# Sequence variants of a minibinder against the STAS domain of sulfate transporter 3.1

The target is the STAS domain of sulfate transporter 3.1 from Arabidopsis thaliana.

Target sequence: QYPSSRTVPGILILEIDAPIYFANASYLRERIIRWIDEEEERVKQSGESSLQYIILDMSAVGNIDTSGISMMVEIKKVIDRRALKLVLSNPKGEVVKKLTRSKFIGDHLGKEWMFLTVGEAVEAC

Starting binder sequence: SSQEEAEAREINTFLIIVFIELQNAEEKGPPDWDKRYKYNVRITRRYFRESPKLAKQALKEVKKIVKKMRAKYEAEKAAQ

Predicted starting complex, target first:
């Protein structure tokens, strides 16, 4: 276990390493919520600054279906109830199109919280 | 190559952290941009301490972000 990933207080990074389909959406939801719970408990016991952001690294997510989008909506609601912010990093073009077409972007997540590549995002600032 | 793409994605995810730190750094007085710069350089070196190559690459981008955010702040303040 390397402590370097623990030197950025307030931020939890979660890597999604599979497509988000009907068959695995419930499992992924449970895994994500458990990791948030575990991180909140670790922070409470350590006395660090409280958790503020959840970054989902979507670089390995090749596709998403309507069940996966519903899972993302559920996760966003859980994150909002805990007073956290959801950030999506590295979503692939097909996933971006589906999240936009389904209105997940706009209804549940503002565009400023989805990052494609940081070089291009930095230029937009 | 796929190795270079994976490295770029890891750096990209880390740079989001730098962006968040700068967006949320609301001080009660004027921003201390020298302190913000030093802090973000330090966390970058610590985060990539096991990969000097990635640390060097990430530091170039971090320094660009801090400079741009400072310039944006100063321009917005001058327009008030």
């Amino acid at each position: 276990q390397y402590p370097s990933s623990r030197t950025v207080p307030g931020i939890l990074i979660l890597e999604i390493d599979a497509p988000i389909y009907f068959a695995n959406a419930s499992y992924l939801r449970e895994r994500i919520i458990r990791w948030i719970d575990e991180e909140e408990e670790r922070v409470k016991q350590s006395g660090e600054s409280s958790l503020q952001y959840i970054i989902l690294d979507m670089s390995a997510v090749g596709n998403i279906d309507t069940s996966g989008i519903s899972m993302m909506v559920e996760i966003k609601k859980v994150i909002d109830r805990r007073a956290l912010k959801l950030v999506l990093s590295n979503p692939k073009g097909e996933v971006v199109k589906k999240l936009t077409r389904s209105k997940f972007i706009g209804d549940h997540l503002g565009k400023e919280w989805m990052f494609l590549t940081v070089g291009e995002a930095v230029e937009a600032c | 190559s796929s190795q270079e793409e994976a490295e770029a994605r890891e750096i990209n995810t880390f740079l989001i952290i730098v962006f968040i730190e700068l967006q949320n750094a609301e001080e009660k007085g004027p921003p201390d941009w020298d302190k913000r710069y030093k802090y973000n350089v330090r966390i970058t070196r610590r985060y990539f301490r096991e990969s000097p190559k990635l640390a060097k690459q990430a530091l170039k981008e971090v320094k660009k972000i801090v400079k741009k955010m400072r310039a944006k702040y100063e321009a917005e303040k001058a327009a008030q």

All structures and all effects of sequence changes are computed predictions, not measurements.

1. Predicted affinity following T13L, I20L and R46E turns out lower than for the starting binder. The edits remove a hydroxyl and reshape an aliphatic side chain on the binder's first helix, and reverse a charge on its second. Neither sequence is placed reliably on the target, so contacts cannot explain the loss. The starting binder remains the working design.

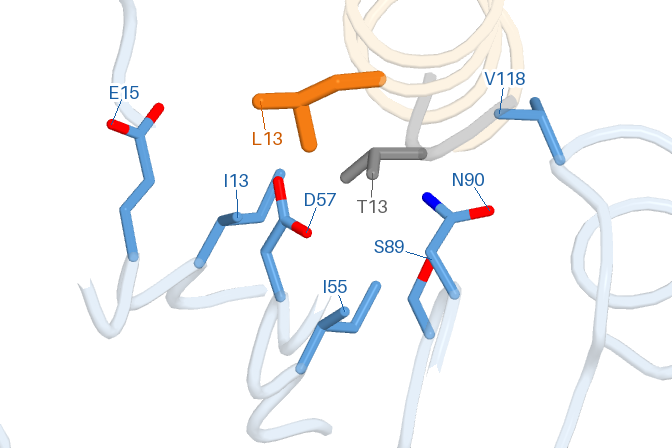
The T13L edit, with the old side chain in gray, the new one in orange and target residues, including Asp57, Ser89 and Asn90, in blue. Dashes in these pictures mark polar contacts in a single prediction; the discussion ignores those that don't recur across predictions.

2. It would seem that I16V, I20Y and R46S leave modelled affinity lower. The first helix receives a shorter branched side chain and an aromatic ring, while the second loses a positive charge. The binding mode is still uncertain, and the edits are set aside without a structural explanation.

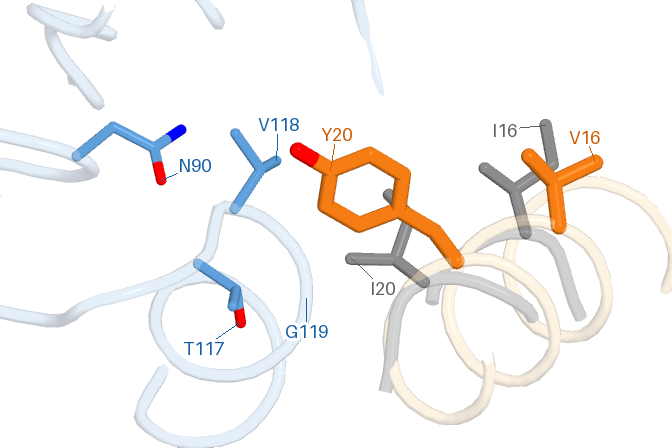
I20Y and I16V, with the old binder overlaid on the new pose, beside target Asn90, Thr117 and Val118.

3. For T13I, I20P and R46F, the prediction is a probable loss in affinity. Proline lacks the backbone amide hydrogen on which helical bonding depends, so Pro20 may disturb the binder's first helix. With no dependable model of the complex, this remains conjecture, and the edits are dropped.

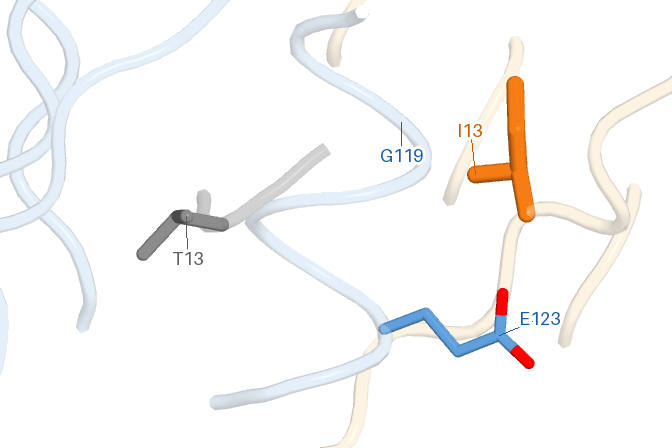
T13I, with the old binder overlaid on the new pose, beside target Gly119 and Glu123.

4. Once T13D, I20W and M69V are introduced, binding is expected to decrease relative to the working design. A carboxylate and a bulky indole enter the first helix, and valine, a poorer helix former than methionine, enters the third. The placement is too uncertain to show which matters, and none is kept.

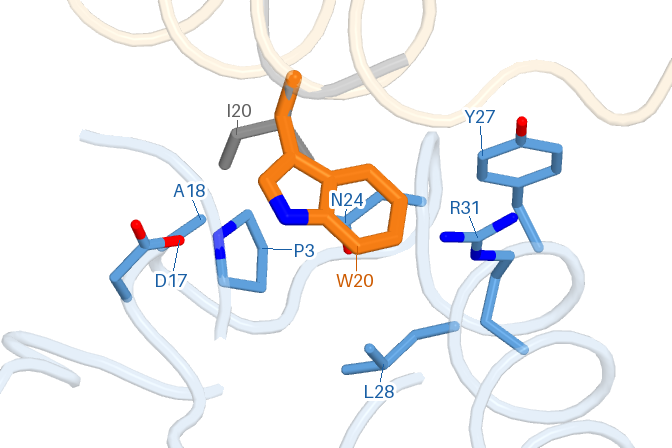
I20W, with the old binder overlaid on the new pose, beside target Tyr27, Leu28 and Arg31.

5. Computed affinity following I17M, N24W and R49H turns out lower. The first two edits put a flexible side chain and a large ring on the first helix, and the third alters a loop. There are again no trustworthy contacts to compare, and the starting binder stands.

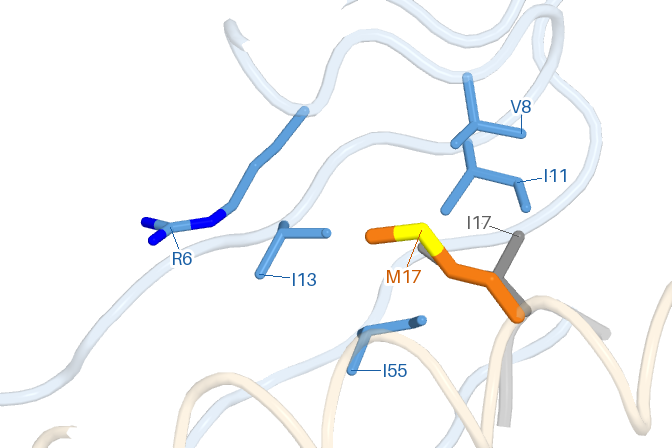
I17M among target Val8, Ile11, Ile13 and Ile55.

6. N12Q, E21I and E76R would seem to leave predicted affinity far higher, and all three enter the working design. The binder now takes up a well-defined position, with its Gln12 lying against target Asn90 and Thr117. Binder Ile21 and Arg76 make no consistent contact with the target. Glutamine's longer reach may help, as may the removal of a charge from a largely hydrophobic stretch of the first helix, but the contributions cannot be separated.

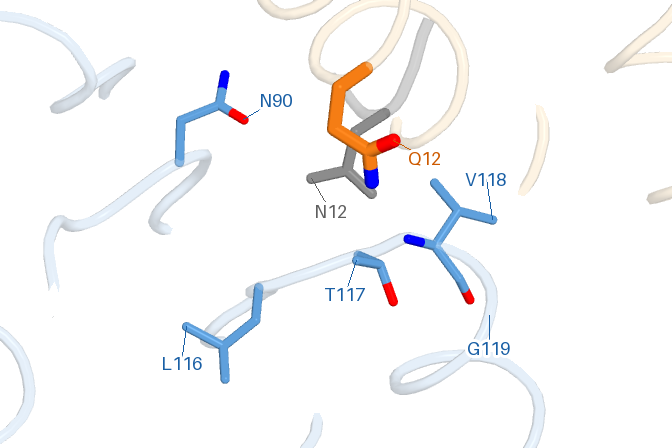
N12Q beside target Asn90, Leu116, Thr117 and Val118.

7. The predicted reading of E10Y, I16V and K68H is a probable loss in affinity. Binder Glu10 forms a salt bridge with target Arg6, whereas Tyr10 meets target Tyr2 and hydrogen-bonds to the backbone of target Gln1. Binder Val16 keeps target Phe115 but trades Ser89 for Ile55, and binder His68 rests on target Val122 as the lysine does. The missing ion pair is one plausible cost. The edits are not retained.

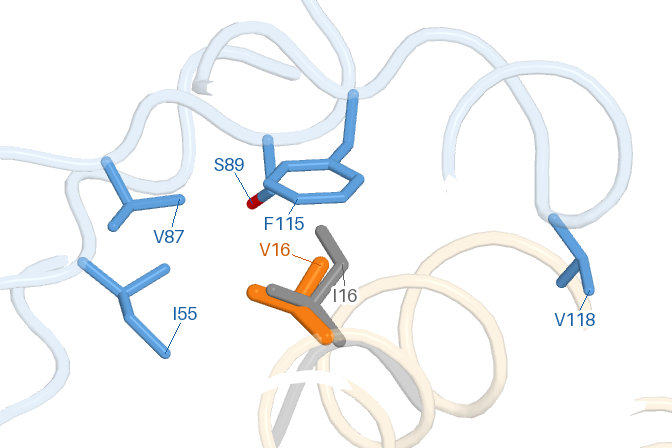
I16V among target Ile55, Val87, Ser89 and Phe115.

8. With Q12N, T13L and I65L, binding is expected to decrease, so the working design is unchanged. Binder Thr13 hydrogen-bonds to target Asp57, Ser89 and Asn90; leucine lies against target Ile13 and Asp57 but makes none of those bonds. Binder Asn12 gains hydrogen bonds to target Asn90 and the backbone of Leu116 and Val118, and binder Leu65 preserves the contact with target Val118. The new bonds may not make up for covering a polar patch with hydrocarbon.

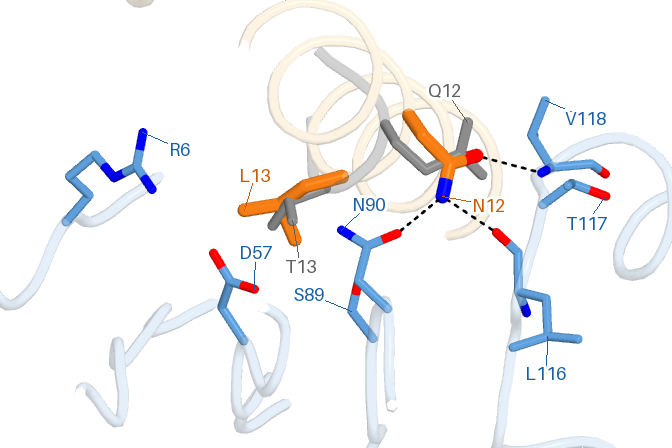
T13L and Q12N beside target Asp57, Ser89, Asn90 and Thr117.

9. Modelled affinity after I16L, I20L and Q23K turns out lower. Binder position 16 shifts from target Ser89 and Phe115 to Ile55, Val87 and Leu116, while position 20 adds target Ile55 to Ile11 and Tyr53. Binder Gln23 rests on target Cys125, but Lys23 only grazes target Trp113. Further along the helix, binder Arg9 loses its packing and backbone hydrogen bond with target Asn90. These losses may outweigh the added hydrophobic contact, and the set is discarded.

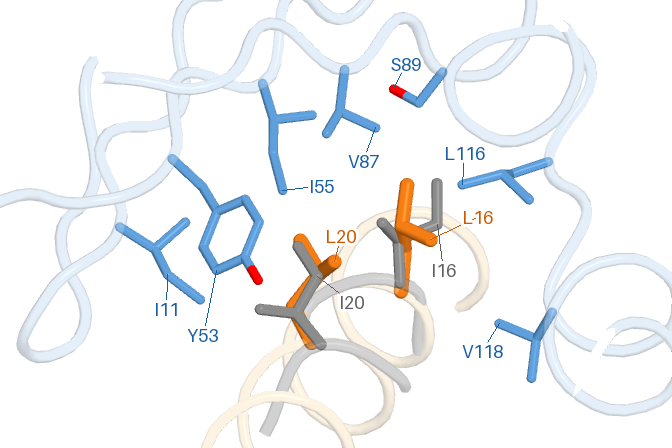
I16L and I20L among target Ile11, Tyr53, Ile55 and Val87.

10. It would seem that R9Q, E10D and I17F leave computed affinity far lower, and the complex is no longer well defined. In the working design, which is retained, binder Arg9 engages target Ser59 and Asn90, Glu10 pairs with target Arg6, and Ile17 sits among target Val8, Ile11, Ile13 and Ile55. A phenyl ring may be too large for that hydrophobic cluster, although shortening the two polar side chains could also contribute.

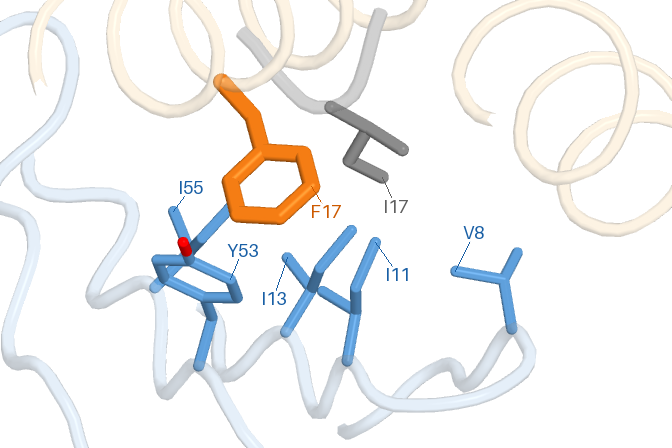
I17F among target Val8, Ile11, Ile13 and Ile55.

11. For I16M, I17F and Y47Q, the prediction points to a large loss in affinity, and none is carried forward. The variant has no reliable placement. Binder Ile16 ordinarily touches target Ser89 and Phe115, and binder Tyr47 reaches from the second helix to cover target Arg6, Val8 and Ile13, a role poorly suited to a smaller, polar glutamine. The recurrence of Phe17 adds to the suspicion of crowding without isolating it.

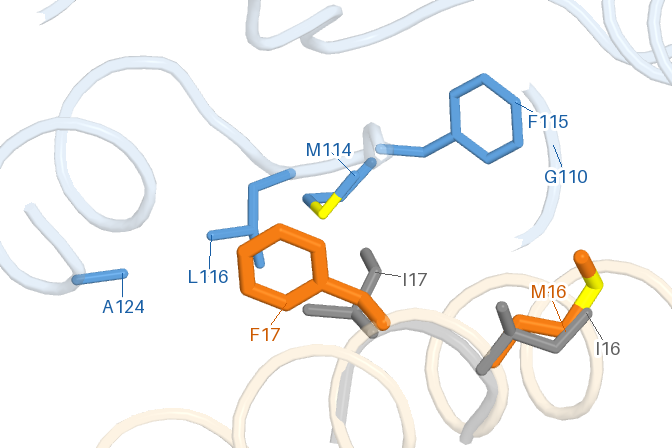
I17F and I16M, with the old binder overlaid on the new pose, beside target Met114, Phe115 and Leu116.

12. Once I16L, I17A and N24M are made, binding is expected to increase greatly, and this variant becomes the working design. Binder Ala17 keeps only target Ile11 from the isoleucine's cluster, and position 16 moves from target Ser89 and Phe115 to Val118. Binder Met24 replaces a hydrogen bond to target Tyr53 with packing against Gln52 and Tyr53. Binder Gln12, Thr13 and Ile43 gain packing on target Val118, Asp57 and Val8, respectively, while Glu10 and Phe19 lose theirs on target Arg6 and Phe115. A small residue at position 17 may let the helix seat better, though no single edit can be credited.

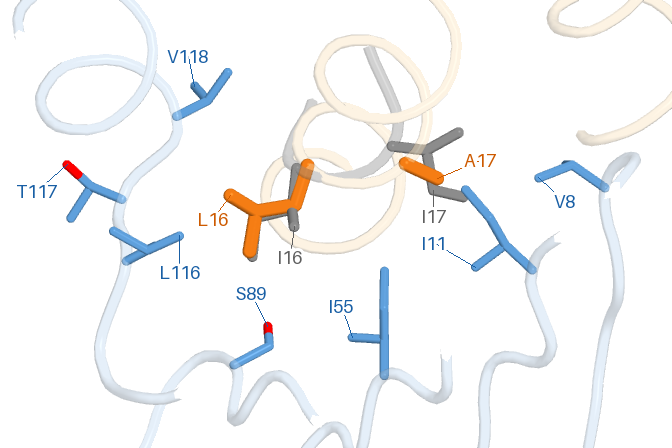
I16L and I17A among target Val8, Ile11, Ile55 and Val118.

13. Predicted affinity following A17F, I65N and K68I turns out far lower, and the edits are dropped. The binder's position becomes uncertain, as in both earlier Phe17 variants. On its third helix, a polar asparagine also replaces the Ile65 that meets target Val118, and isoleucine cannot reproduce the salt bridge from Lys68 to target Glu123. Any of the three could be damaging.

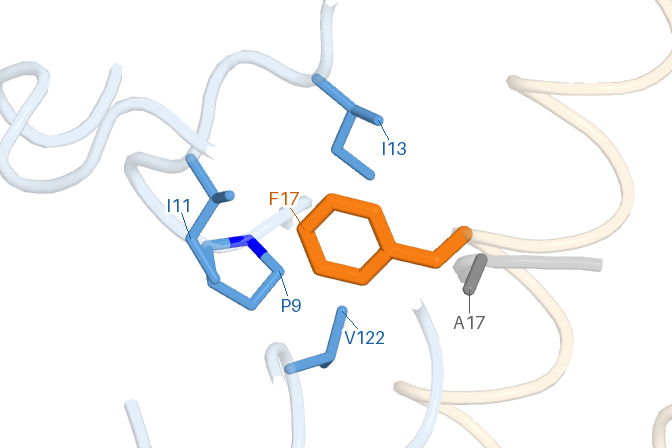
A17F, with the old binder overlaid on the new pose, beside target Pro9, Ile11 and Ile13.

14. T13L, I21V and I65L would seem to leave modelled affinity far lower. Binder Leu13 still touches target Asp57 but forfeits the hydrogen bonds to Asp57, Ser89 and Asn90. Binder positions 21 and 65 now only brush their partners, target Ile11 and Val118, and binder Gln12 loses its packing on target Thr117 and Val118. With step 8, this suggests that the threonine hydroxyl helps hold the helix in register, although I65L accompanies both steps. The working design stands.

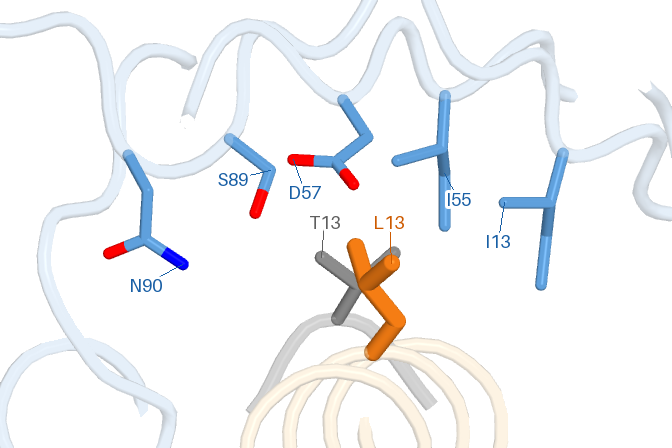
T13L beside target Asp57, Ser89 and Asn90.

15. The computed reading of I20L, I21K and Y39K is probably no real difference in affinity, and the variant is not adopted. Binder Leu20 keeps target Ile11, Tyr53 and Ile55. Binder Lys21 lies along target Val8 and Ile11 and hydrogen-bonds to the backbone of Pro9, so its long aliphatic stem may stand in for isoleucine. Binder Tyr39 only skims target Pro9, and little seems to be lost when Lys39 makes no lasting contact.

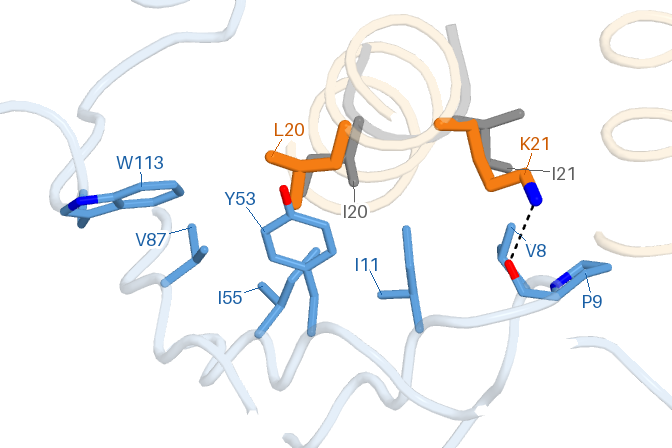
I20L and I21K among target Val8, Pro9, Ile11 and Tyr53.

16. With I20V, K72H and R76L, binding is expected to decrease relative to the working design, which is kept. The shorter binder Val20 retains target Ile11 and Tyr53 but no longer reaches Ile55. Binder His72 packs against and hydrogen-bonds to target Cys125, giving up the lysine's contact with target Val122 and its bond to the Glu123 backbone. Position 76 loses only a glancing contact, while binder Phe19 leaves target Ala121 and Val122. Thinner hydrophobic packing is a plausible cause.

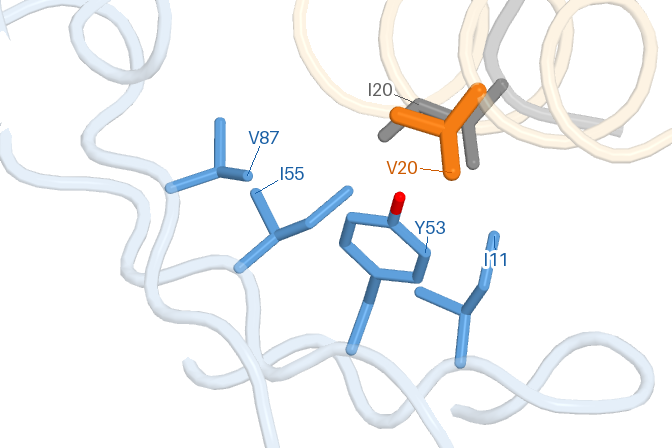
I20V among target Ile11, Tyr53, Ile55 and Val87.

17. Predicted affinity after Q12W, A17I and R76Y turns out far lower, with no dependable binding mode, and the edits are discarded. Tryptophan may not fit where binder Gln12 meets target Thr117 and Val118. Binder Ile17 restores bulk beside target Ile11, but it permits a well-defined complex in step 6, so it need not be the main cause. Binder Arg76 has only a marginal contact, with target Cys125, to lose.

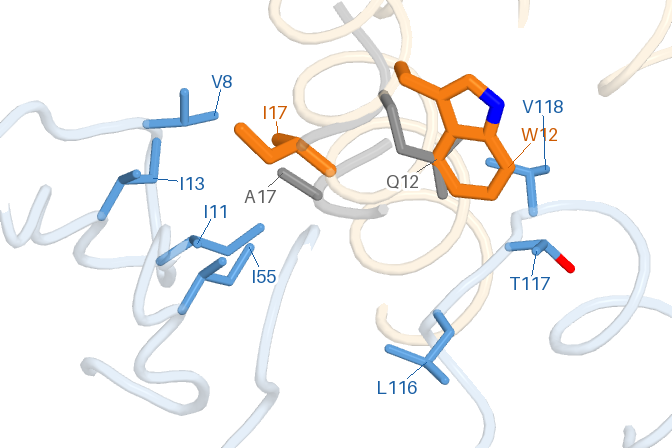
Q12W and A17I beside target Ile11, Ile13, Thr117 and Val118.

18. It would seem that I20L, Y39R and I65L leave computed affinity higher, and all three are carried forward. Both leucines keep the partners of the isoleucines they replace: target Ile11, Tyr53 and Ile55 for position 20, and target Val118 for position 65. Binder Arg39 only grazes target Pro9 and Ser49, and contact with target Ile11 passes from binder Ala17 to Met24. These small shifts do not explain the gain. Leucine's greater helix propensity may contribute, but both leucine edits also occur in variants that do not improve.

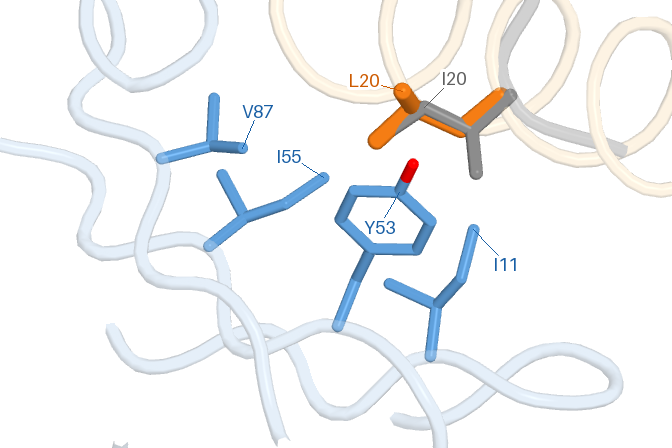
I20L among target Ile11, Tyr53, Ile55 and Val87.

The best design overall is that of step 18, which carries N12Q, I16L, I17A, I20L, E21I, N24M, Y39R, I65L and E76R. Its interface is confidently modelled, and its predicted binding is far stronger than that of the starting binder.

Final binder sequence: SSQEEAEAREIQTFLLAVFLILQMAEEKGPPDWDKRYKRNVRITRRYFRESPKLAKQALKEVKKLVKKMRAKYEARKAAQ

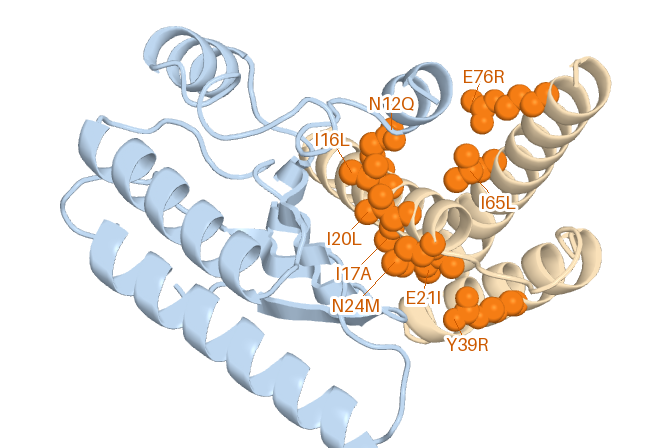
The final complex, with the target in pale blue, the binder in pale orange and side chains that differ from the start as orange spheres.

The predictions favor a first helix that combines a small polar anchor with closely fitted hydrophobic side chains. Binder Thr13 supplies the anchor, hydrogen-bonding to target Asp57, Ser89 and Asn90. Around it, binder Arg9 meets target Ser59 and Asn90, Glu10 pairs with target Arg6, and Gln12 lies on target Thr117 and Val118. The favored hydrophobic face combines a small Ala17 with Leu16 on target Val87 and Phe115, Phe19 on target Ala121, Val122 and Cys125, and Leu20 and Met24 around target Ile11 and Tyr53. Position 21 appears to accept isoleucine or lysine. From the other helices, binder Ile43 and Tyr47 cover target Val8, Leu65 covers target Val118, and Lys68, Met69 and Lys72 surround target Val122.

The predictions disfavor variants that put leucine at binder position 13, a large ring at 12 or 17, or the shorter valine at 16 or 20. They also disfavor those that give up Glu10 or place a polar amide at 47 or 65. Because every step combines edits, each of these preferences is an inference from the series as a whole.